# Designing a minibinder against shikimate kinase

The target is shikimate kinase from Periweissella: MQIILVGFMGVGKTTAGQLLANTLNEPFIDLDVEFTKVTNLTPGEFMRQFSEARFRDVEQRILKMQLEQPQAIISSGGGVLTLATSQILIQRSNYYVIYLASNFDINMARLKGDSEQRPLMTELTDQGLHELWQMRQTHYQEVADLTVNTNGLTPQEIVAKIISKIDEEQMHG

The starting design is a 70-residue minibinder: QMSMEEMFDLLIIVFFPGAESGEEEEEEEDVSEEALEELFLHITKHFGFSDEEIAELRRMLKEFEEELAQ

Co-folded model of the target and the binder:
């Protein structure tokens, strides 16, 4: 099973992704964790020491490496579709793209409860974050094979929805 | 298991951003040589390259840098 989860930060991609991977008995890959393993820097640390542009180039190369995995559930970073060439990489891959969608307010409530923040969270006003969310939502929608509204759902309910949709589409040979 | 060629391609992306497009004038005023060296060593060791392979990668990067200057 080859699945990549996309969605804005705070939507719970990692939690839902890990649970989905456990349920399907597939390897789980968190792209931000892979970035950190390769560079010894979190995405935020890397952007501070170097630049966002350099971060996006390295992120794309690591994404490309992970999309070559024959079996995986991948949780992507919130900005993974920033480069148009990364959108193309995902669309040309064999990975099924699931967009985990939620309200901006729900995303922000989860992010504000976290003491560690991504660089963009500390550099943007609330209005700037809303505009970023709207722009990224468009990109997620453009690449998604399946959109799951996560509002009011537990991780278990999100996973159940995903599995139900996958079973409908893949059980018909 | 990453090949030397694949490692070199990754290092080019890390150390020479925009080299393929010919645009290197990102305004990166505060990038330290120590930070780049630490990054180089961590990446190469993460993928299991030997000291000899790391030395060869340094030569390949230096040659690439010299070609860009021409």
């Amino acid at each position: 099973m080859q699945i990549i989860l996309v969605g804005f930060m705070g939507v719970g991609k990692t939690t839902a992704g890990q649970l989905l991977a456990n349920t399907l008995n597939e390897p789980f890959i968190d792209l931000d964790v892979e970035f950190t393993k390769v560079t010894n820097l979190t995405p935020g640390e890397f952007m501070r020491q170097f630049s966002e542009a350099r971060f996006r180039d390295v992120e794309q190369r690591i994404l490309k490496m992970q999309l070559e995995q024959p079996q995986a559930i991948i949780s992507s970073g919130g900005g993974v579709l920033t480069l148009a060439t990364s959108q193309i990489l995902i669309q040309r891959s064999n990975y099924y793209v699931i967009y985990l969608a939620s309200n901006f307010d729900i995303n922000m409530a989860r992010l504000k409860g976290d003491s560690e923040q991504r660089p963009l969270m500390t550099e943007l006003t609330d209005q700037g974050l809303h505009e970023l969310w709207q722009m990224r939502q468009t990109h997620y929608q453009e690449v998604a094979d399946l959109t799951v509204n996560t509002n009011g759902l537990t991780p278990q309910e999100i996973v159940a929805k995903i599995i139900s949709k996958i079973d409908e589409e893949q059980m018909h040979g | 298991q990453m090949s030397m060629e694949e490692m070199f391609d990754l290092l080019i992306i890390v150390f020479f951003p925009g080299a393929e497009s010919g645009e290197e004038e990102e305004e990166e005023e505060d990038v330290s040589e120590e930070a780049l060296e630490e990054l180089f060593l961590h990446i190469t060791k993460h993928f299991g390259f030997s000291d000899e392979e790391i030395a060869e990668l340094r030569r390949m990067l230096k040659e690439f840098e010299e070609e860009l200057a021409q």

The site on the target is mostly helical. It takes in Lys37, Val38, Thr39, Phe46, Gln49, Arg54, Asp57, Val58, Arg61, Ile62 and Met65 on helices, along with Asn40, Phe50 and Ser51 in loops. The binder faces it with two helices and the loop between them.

All the structures and binding outcomes here come from computer prediction, and none has been measured. Each trial mutates the best design so far, initially the starting design, and is compared with it.

1. Mutating leucine 10 to lysine and histidine 46 to asparagine is predicted to diminish binding sharply. In the binder's first helix, Leu10 rests against the target's Arg61. In the second, His46 lies on the target's Lys37 and Val38 and hydrogen bonds to the Lys37 backbone. The variant cannot be placed reliably on the target. Lysine may be repelled by the arginine, and asparagine may be too short to stand in for histidine.

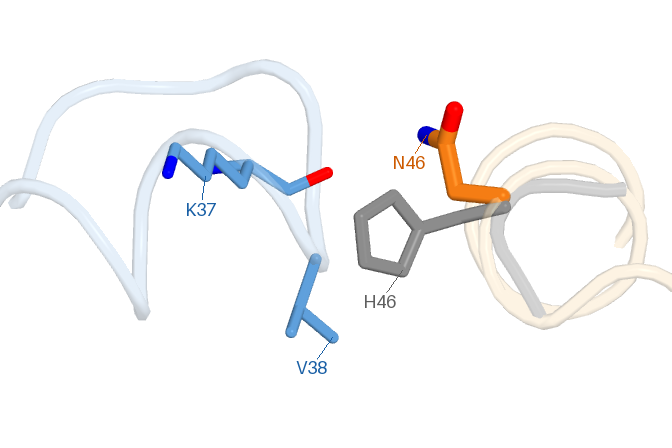
Histidine 46 to asparagine near the target's Lys37 and Val38, with the variant laid onto the earlier pose, the old side chain gray, the new one orange and the target's residues blue. Dashes in these pictures mark polar contacts in a single prediction; only those that persist from model to model count as bonds in the text.

2. With proline 17 to isoleucine and phenylalanine 47 to alanine, the modelled interaction gets much weaker. The binder's Pro17, in the loop, touches the target's Arg54, while its Phe47 covers the target's Val38 and Met65. No dependable binding arrangement emerges for the variant. Alanine removes a large hydrophobic ring and losing proline frees the loop backbone, so either could be responsible.

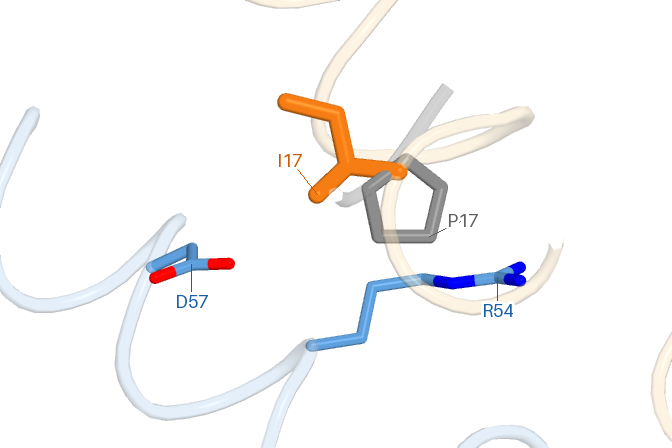
Proline 17 to isoleucine, with the target's Arg54 and Asp57.

3. Leucine 10 to proline, paired with glutamate 28 to aspartate, is expected to hurt badly. The binder's Leu10 meets the target's Arg61, and its loop residue Glu28 only grazes the target's Ser51. The variant's position on the target is uncertain. Proline is the likelier culprit, since it cannot donate the backbone hydrogen bond that the middle of a helix needs.

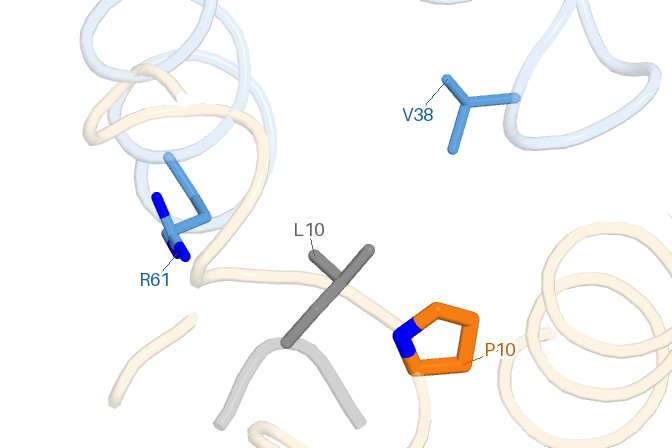
Leucine 10 to proline, laid onto the earlier pose, with the target's Val38 and Arg61.

4. A design with valine 31 to phenylalanine and histidine 42 to tyrosine is expected to be a far weaker binder. The binder's Val31 sits in the loop against the target's Phe50. Its His42, on the second helix, hydrogen bonds to the backbone of the target's Lys37 and leans on Thr39 and Asn40. Both replacements are bulkier, and crowding could explain why the prediction settles on no clear complex.

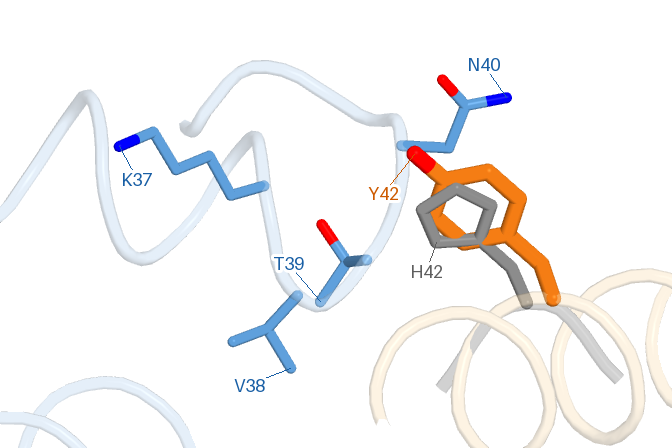
Histidine 42 to tyrosine, with the target's Lys37, Val38, Thr39 and Asn40.

5. Isoleucine 13 to phenylalanine and leucine 36 to methionine are together predicted to be harmful. On the binder's first helix, Ile13 touches the target's Asp57, Val58 and Arg61, whereas Phe13 keeps only the two charged neighbors. On the second helix, Met36 lies against the target's Phe50 just as leucine does. The flat ring may fit less well beside Val58 than the branched side chain it replaces.

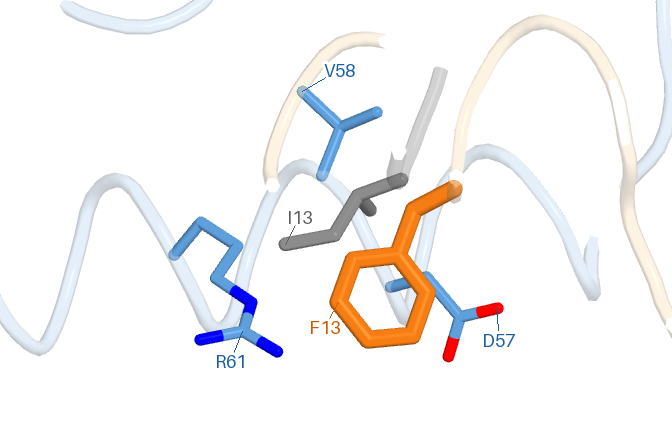
Isoleucine 13 to phenylalanine, with the target's Asp57, Val58 and Arg61.

6. Mutating glutamate 25 to valine and leucine 36 to glutamate is predicted to boost binding. The binder's loop position 25 has no lasting contact with the target before or after. Position 36 trades its packing against the target's Phe50 for a salt bridge to Arg54, and the binder's Val14 picks up a contact with the target's Val58. The new charge pair is the most plausible source of the gain, though it is not tested alone. Both mutations are carried forward.

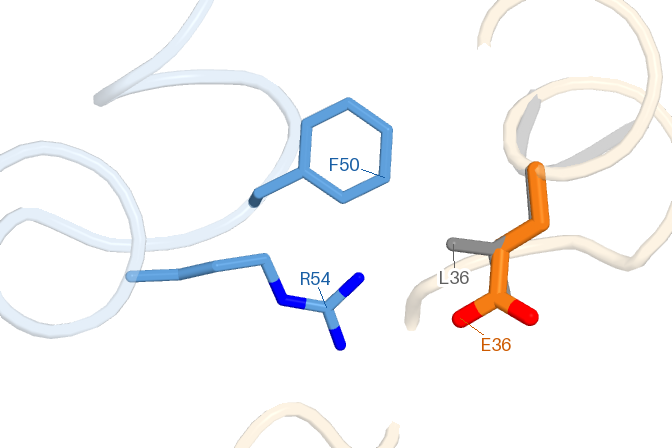
Leucine 36 to glutamate, with the target's Phe50 and Arg54.

7. Leucine 39 to phenylalanine with histidine 42 to serine makes the modelled interaction much weaker. From the second helix, the binder's Leu39 nestles among the target's Thr39, Phe46 and Phe50, and phenylalanine also reaches the target's Leu41. The binder's Ser42 hydrogen bonds to the target's Asn40 but gives up histidine's bond to the Lys37 backbone.

The binder also shifts. Its Asp9 forms a salt bridge with the target's Arg61, its Leu10 moves from Arg61 to Val58, its Val14 moves from Val58 to Phe46, and its Met2 leaves Met65. The new contacts apparently do not make up for the disturbed fit.

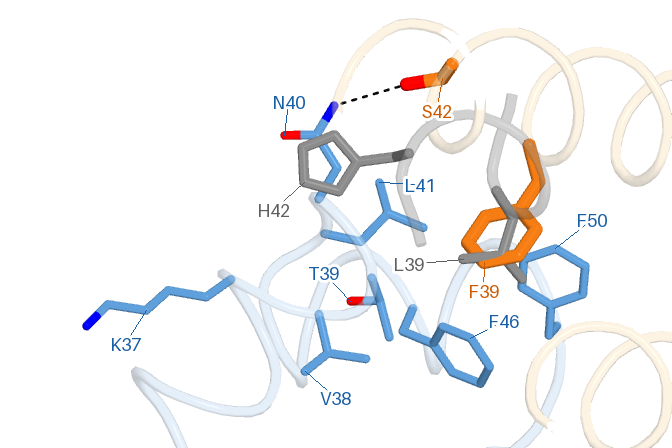
Leucine 39 to phenylalanine and histidine 42 to serine, with the target's Lys37, Val38, Thr39, Asn40, Leu41, Phe46 and Phe50.

8. Valine 14 to tryptophan plus glutamate 26 to leucine is predicted to be very harmful. The binder's Val14, on the first helix, touches the target's Val58 and makes a backbone hydrogen bond to Arg54. Its Glu26, in the loop, lies against the target's Ala53. The variant has no convincing placement, perhaps because tryptophan is too large for a spot where the backbone comes so close to the target.

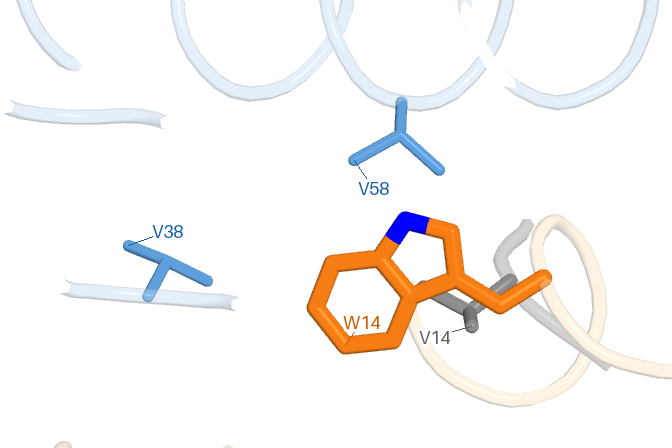
Valine 14 to tryptophan, with the target's Val38 and Val58.

9. Valine 14 to isoleucine and phenylalanine 47 to leucine are expected to hurt severely. Both mutations stay hydrophobic, yet the predicted complex becomes unreliable. Isoleucine adds a carbon where the binder's Val14 already meets the target's Val58, and leucine offers less surface than the binder's Phe47 spreads over the target's Val38 and Met65. Size and shape seem to matter at one or both positions.

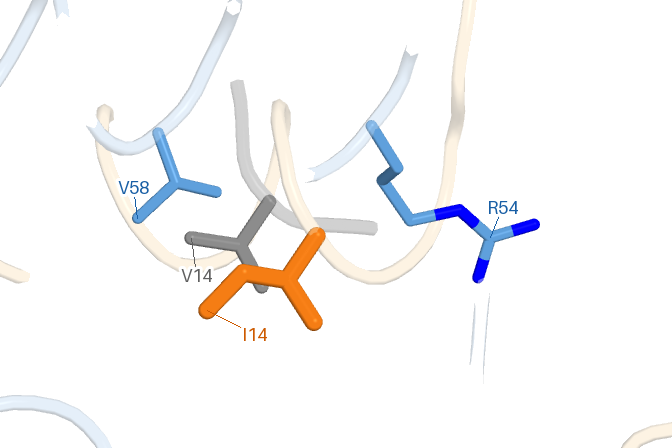
Valine 14 to isoleucine, with the target's Arg54 and Val58.

10. Changing histidine 42 to glutamine and histidine 46 to glutamate is predicted to diminish binding greatly. The binder's Gln42 preserves the hydrogen bond to the backbone of the target's Lys37, as well as the contacts with Thr39 and Asn40. Its Glu46 still touches the target's Lys37 and Val38, but the second backbone hydrogen bond is gone. That may be because a charged glutamate, unlike histidine, has no hydrogen to donate to a backbone carbonyl.

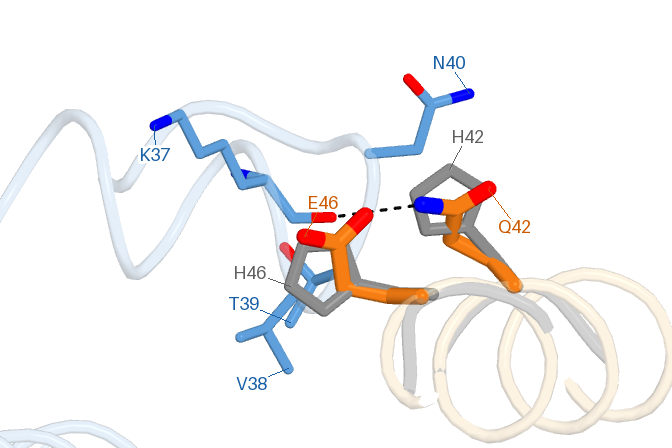
Histidine 42 to glutamine and histidine 46 to glutamate, with the target's Lys37, Val38, Thr39 and Asn40.

11. With leucine 10 to phenylalanine and valine 14 to alanine, the design is expected to be a stronger binder. The binder's Leu10 reaches only the target's Arg61, but Phe10 spreads across Val38, Val58, Arg61, Ile62 and Met65. One helical turn away, Ala14 lets go of the target's Val58 while keeping the backbone hydrogen bond to Arg54. The ring appears to fill a largely hydrophobic hollow, and the smaller neighbor may give it room. Both mutations join the best design so far.

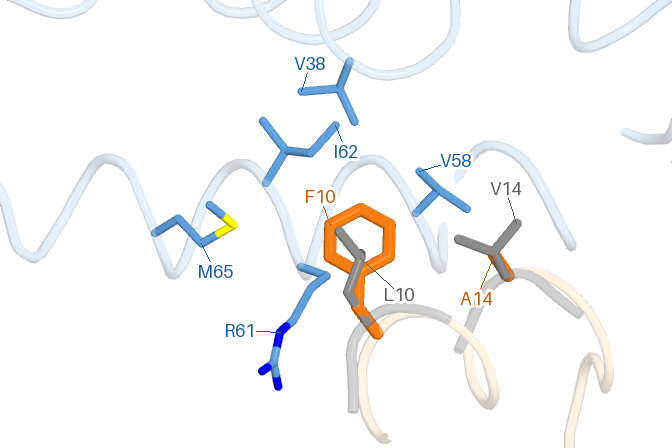
Leucine 10 to phenylalanine and valine 14 to alanine, with the target's Val38, Val58, Arg61, Ile62 and Met65.

12. The modelled interaction gets far weaker with glutamate 6 to aspartate and isoleucine 43 to histidine. The binder's Glu6, on the first helix, only brushes the target's Arg61, while its Ile43, on the second, presses against the target's Val38. The variant finds no well-defined position. A polar ring is probably a poor partner for valine, and aspartate is also less suited to a helix than glutamate.

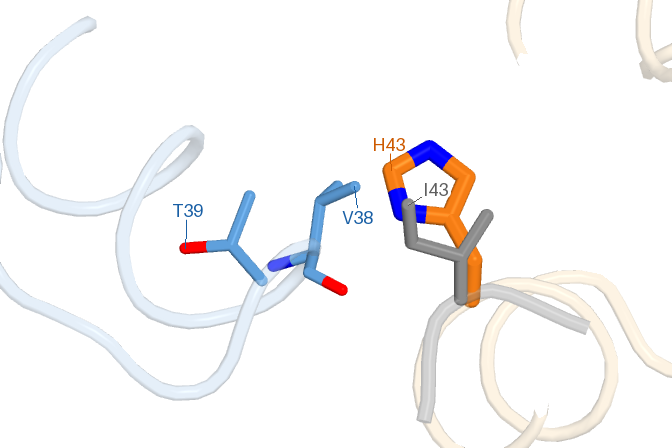
Isoleucine 43 to histidine, with the target's Val38 and Thr39.

13. Glutamate 26 to isoleucine together with glutamate 36 to threonine is expected to hurt. At this stage, the binder's position 26 has no consistent target contact with either side chain. Its Thr36, short and uncharged, loses the salt bridge to the target's Arg54 and merely skims Phe50. This supports the idea that a negative charge is useful at position 36, although the loop mutation may contribute.

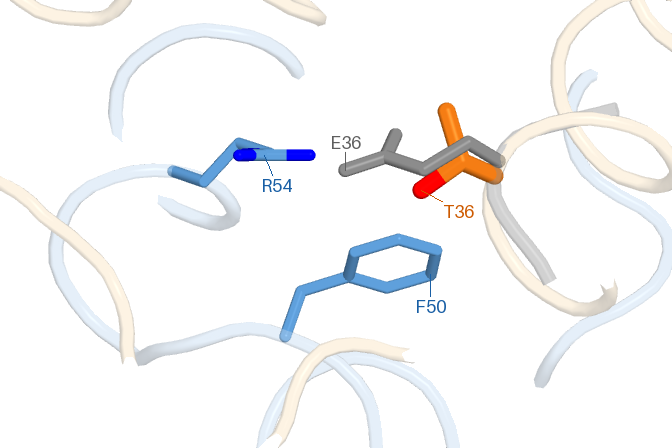
Glutamate 36 to threonine, with the target's Phe50 and Arg54.

14. Mutating phenylalanine 10 to leucine and alanine 35 to serine is predicted to diminish binding. Back at the binder's position 10, leucine again touches only the target's Arg61, abandoning Val38, Val58, Ile62 and Met65. On the second helix, Ser35 keeps alanine's contact with the target's Phe50. The lost packing is the more obvious explanation, and it suggests that Ala14 does not let leucine do the ring's job.

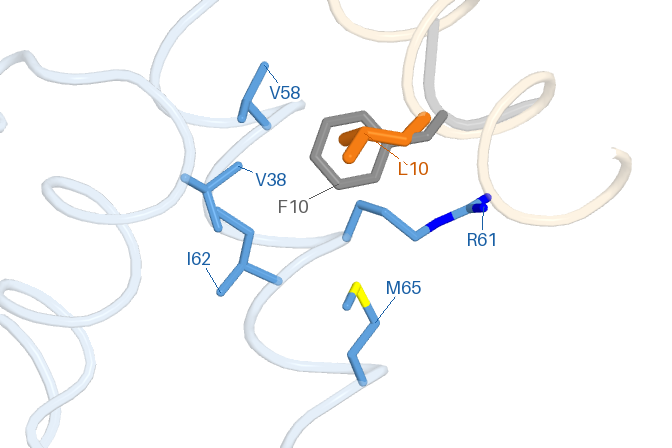
Phenylalanine 10 to leucine, with the target's Val38, Val58, Arg61, Ile62 and Met65.

15. A variant with phenylalanine 10 to isoleucine and proline 17 to glutamate is expected to be a much weaker binder. It has no trustworthy placement on the target. Isoleucine probably cannot span the hollow that the binder's Phe10 fills. The binder's Pro17 now only grazes the target's Asp57, but replacing it could loosen the loop and bring two negative charges together.

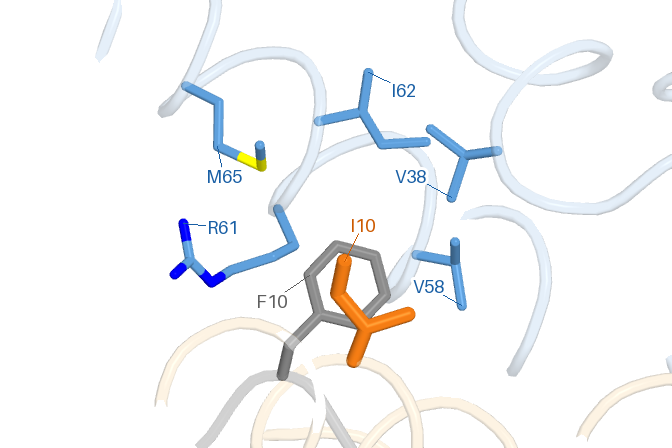
Phenylalanine 10 to isoleucine, with the target's Val38, Val58, Arg61, Ile62 and Met65.

16. Leucine 39 to isoleucine and isoleucine 43 to valine are predicted to be highly harmful as a pair. The binder's Ile39 stays on the target's Phe46 and Phe50 but exchanges Thr39 for Leu41. Its Val43 still meets the target's Val38, and its Pro17 regains contact with Arg54. These modest changes do not readily explain so large a drop, though both new side chains branch near the backbone and may sit awkwardly in the helix.

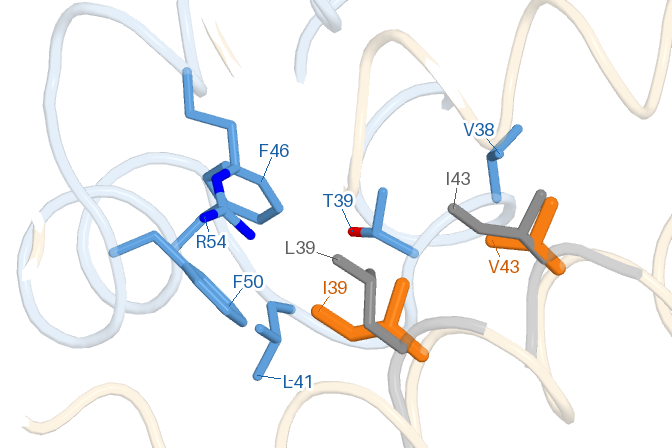
Leucine 39 to isoleucine and isoleucine 43 to valine, with the target's Val38, Thr39, Leu41, Phe46, Phe50 and Arg54.

17. With phenylalanine 15 to tryptophan and histidine 42 to threonine, the modelled interaction gets weaker. Either ring at position 15, on the binder's first helix, makes only glancing contact with the target's Arg54. The binder's Thr42 keeps the target's Thr39 but loses Asn40 and the hydrogen bond to the Lys37 backbone, probably for lack of reach. The binder's Phe10 also slips off the target's Val38.

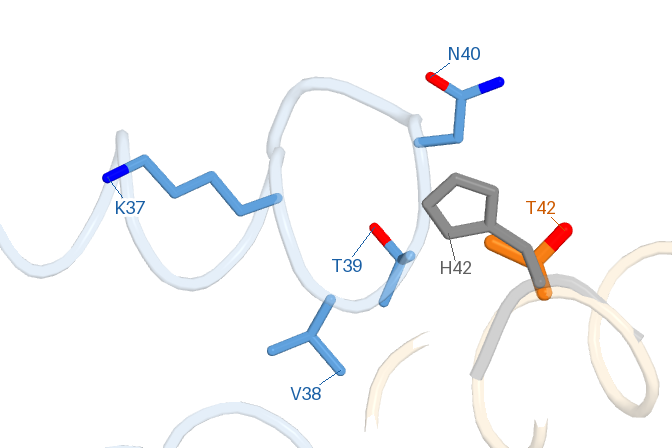
Histidine 42 to threonine, with the target's Lys37, Val38, Thr39 and Asn40.

18. Glutamate 26 to phenylalanine combined with leucine 39 to isoleucine is expected to hurt a great deal. The binder's position 26 remains without a stable target contact, and its Ile39 again swaps the target's Thr39 for Leu41 while staying on Phe46 and Phe50. Both variants containing Ile39 fare very poorly, which points to a preference for leucine's shape, though each carries a second mutation.

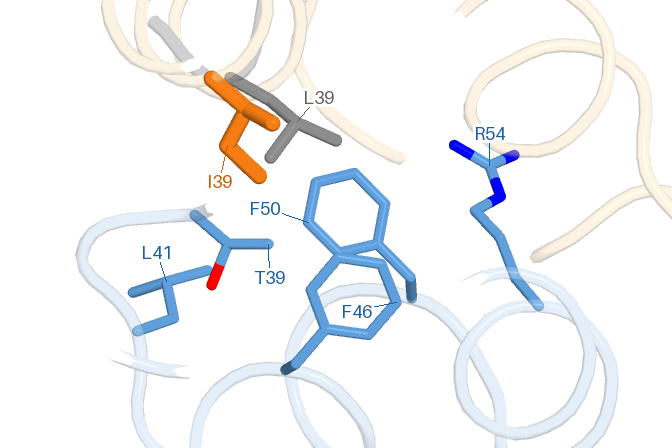
Leucine 39 to isoleucine, with the target's Thr39, Leu41, Phe46, Phe50 and Arg54.

The best design overall comes from trial 11: QMSMEEMFDFLIIAFFPGAESGEEVEEEEDVSEEAEEELFLHITKHFGFSDEEIAELRRMLKEFEEELAQ

It differs from the start by leucine 10 to phenylalanine, valine 14 to alanine, glutamate 25 to valine and leucine 36 to glutamate. It is expected to be a much stronger binder than the starting design, and its interface is predicted with confidence.

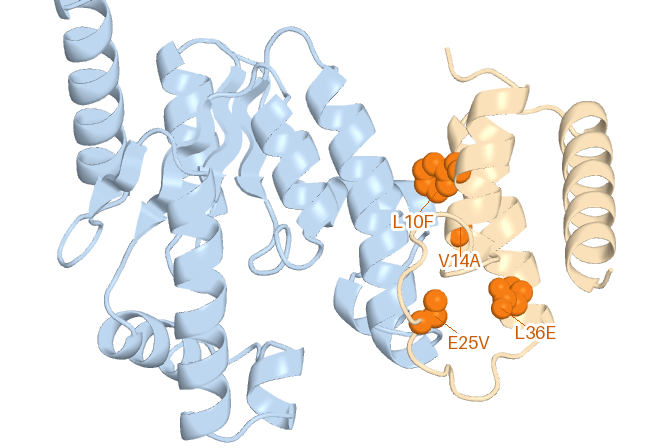
The whole final complex, with the target pale blue, the binder pale orange and the side chains that differ from the start as orange spheres.

So what does this target want? Because the mutations come in pairs, the lessons for single positions are inferences. On the binder's first helix, the predictions favor phenylalanine at 10 to fill the hollow formed by the target's Val38, Val58, Arg61, Ile62 and Met65. They pair it with isoleucine at 13 and a small residue at 14, where the backbone hydrogen bonds to the target's Arg54. That arginine also takes salt bridges from the binder's Glu36 and, in the final complex, its Glu28, which additionally hydrogen bonds to the target's Ser51.

Elsewhere, the predictions favor keeping the hydrophobic fit. The binder's Val31, Ala35 and Leu39 gather around the target's Phe50, its Ile43 and Phe47 cover Val38, and its Met2 joins Phe47 on Met65. Histidines at binder positions 42 and 46 both hydrogen bond to the backbone of the target's Lys37, and no variant replacing either is predicted to do as well.

The predictions argue against lysine, proline or isoleucine at binder position 10, anything larger than valine at 14, replacing the proline at 17, dropping the charge at 36 and shrinking the ring at 47. At 39 and 43, they favor leucine and isoleucine respectively over even their close chemical relatives.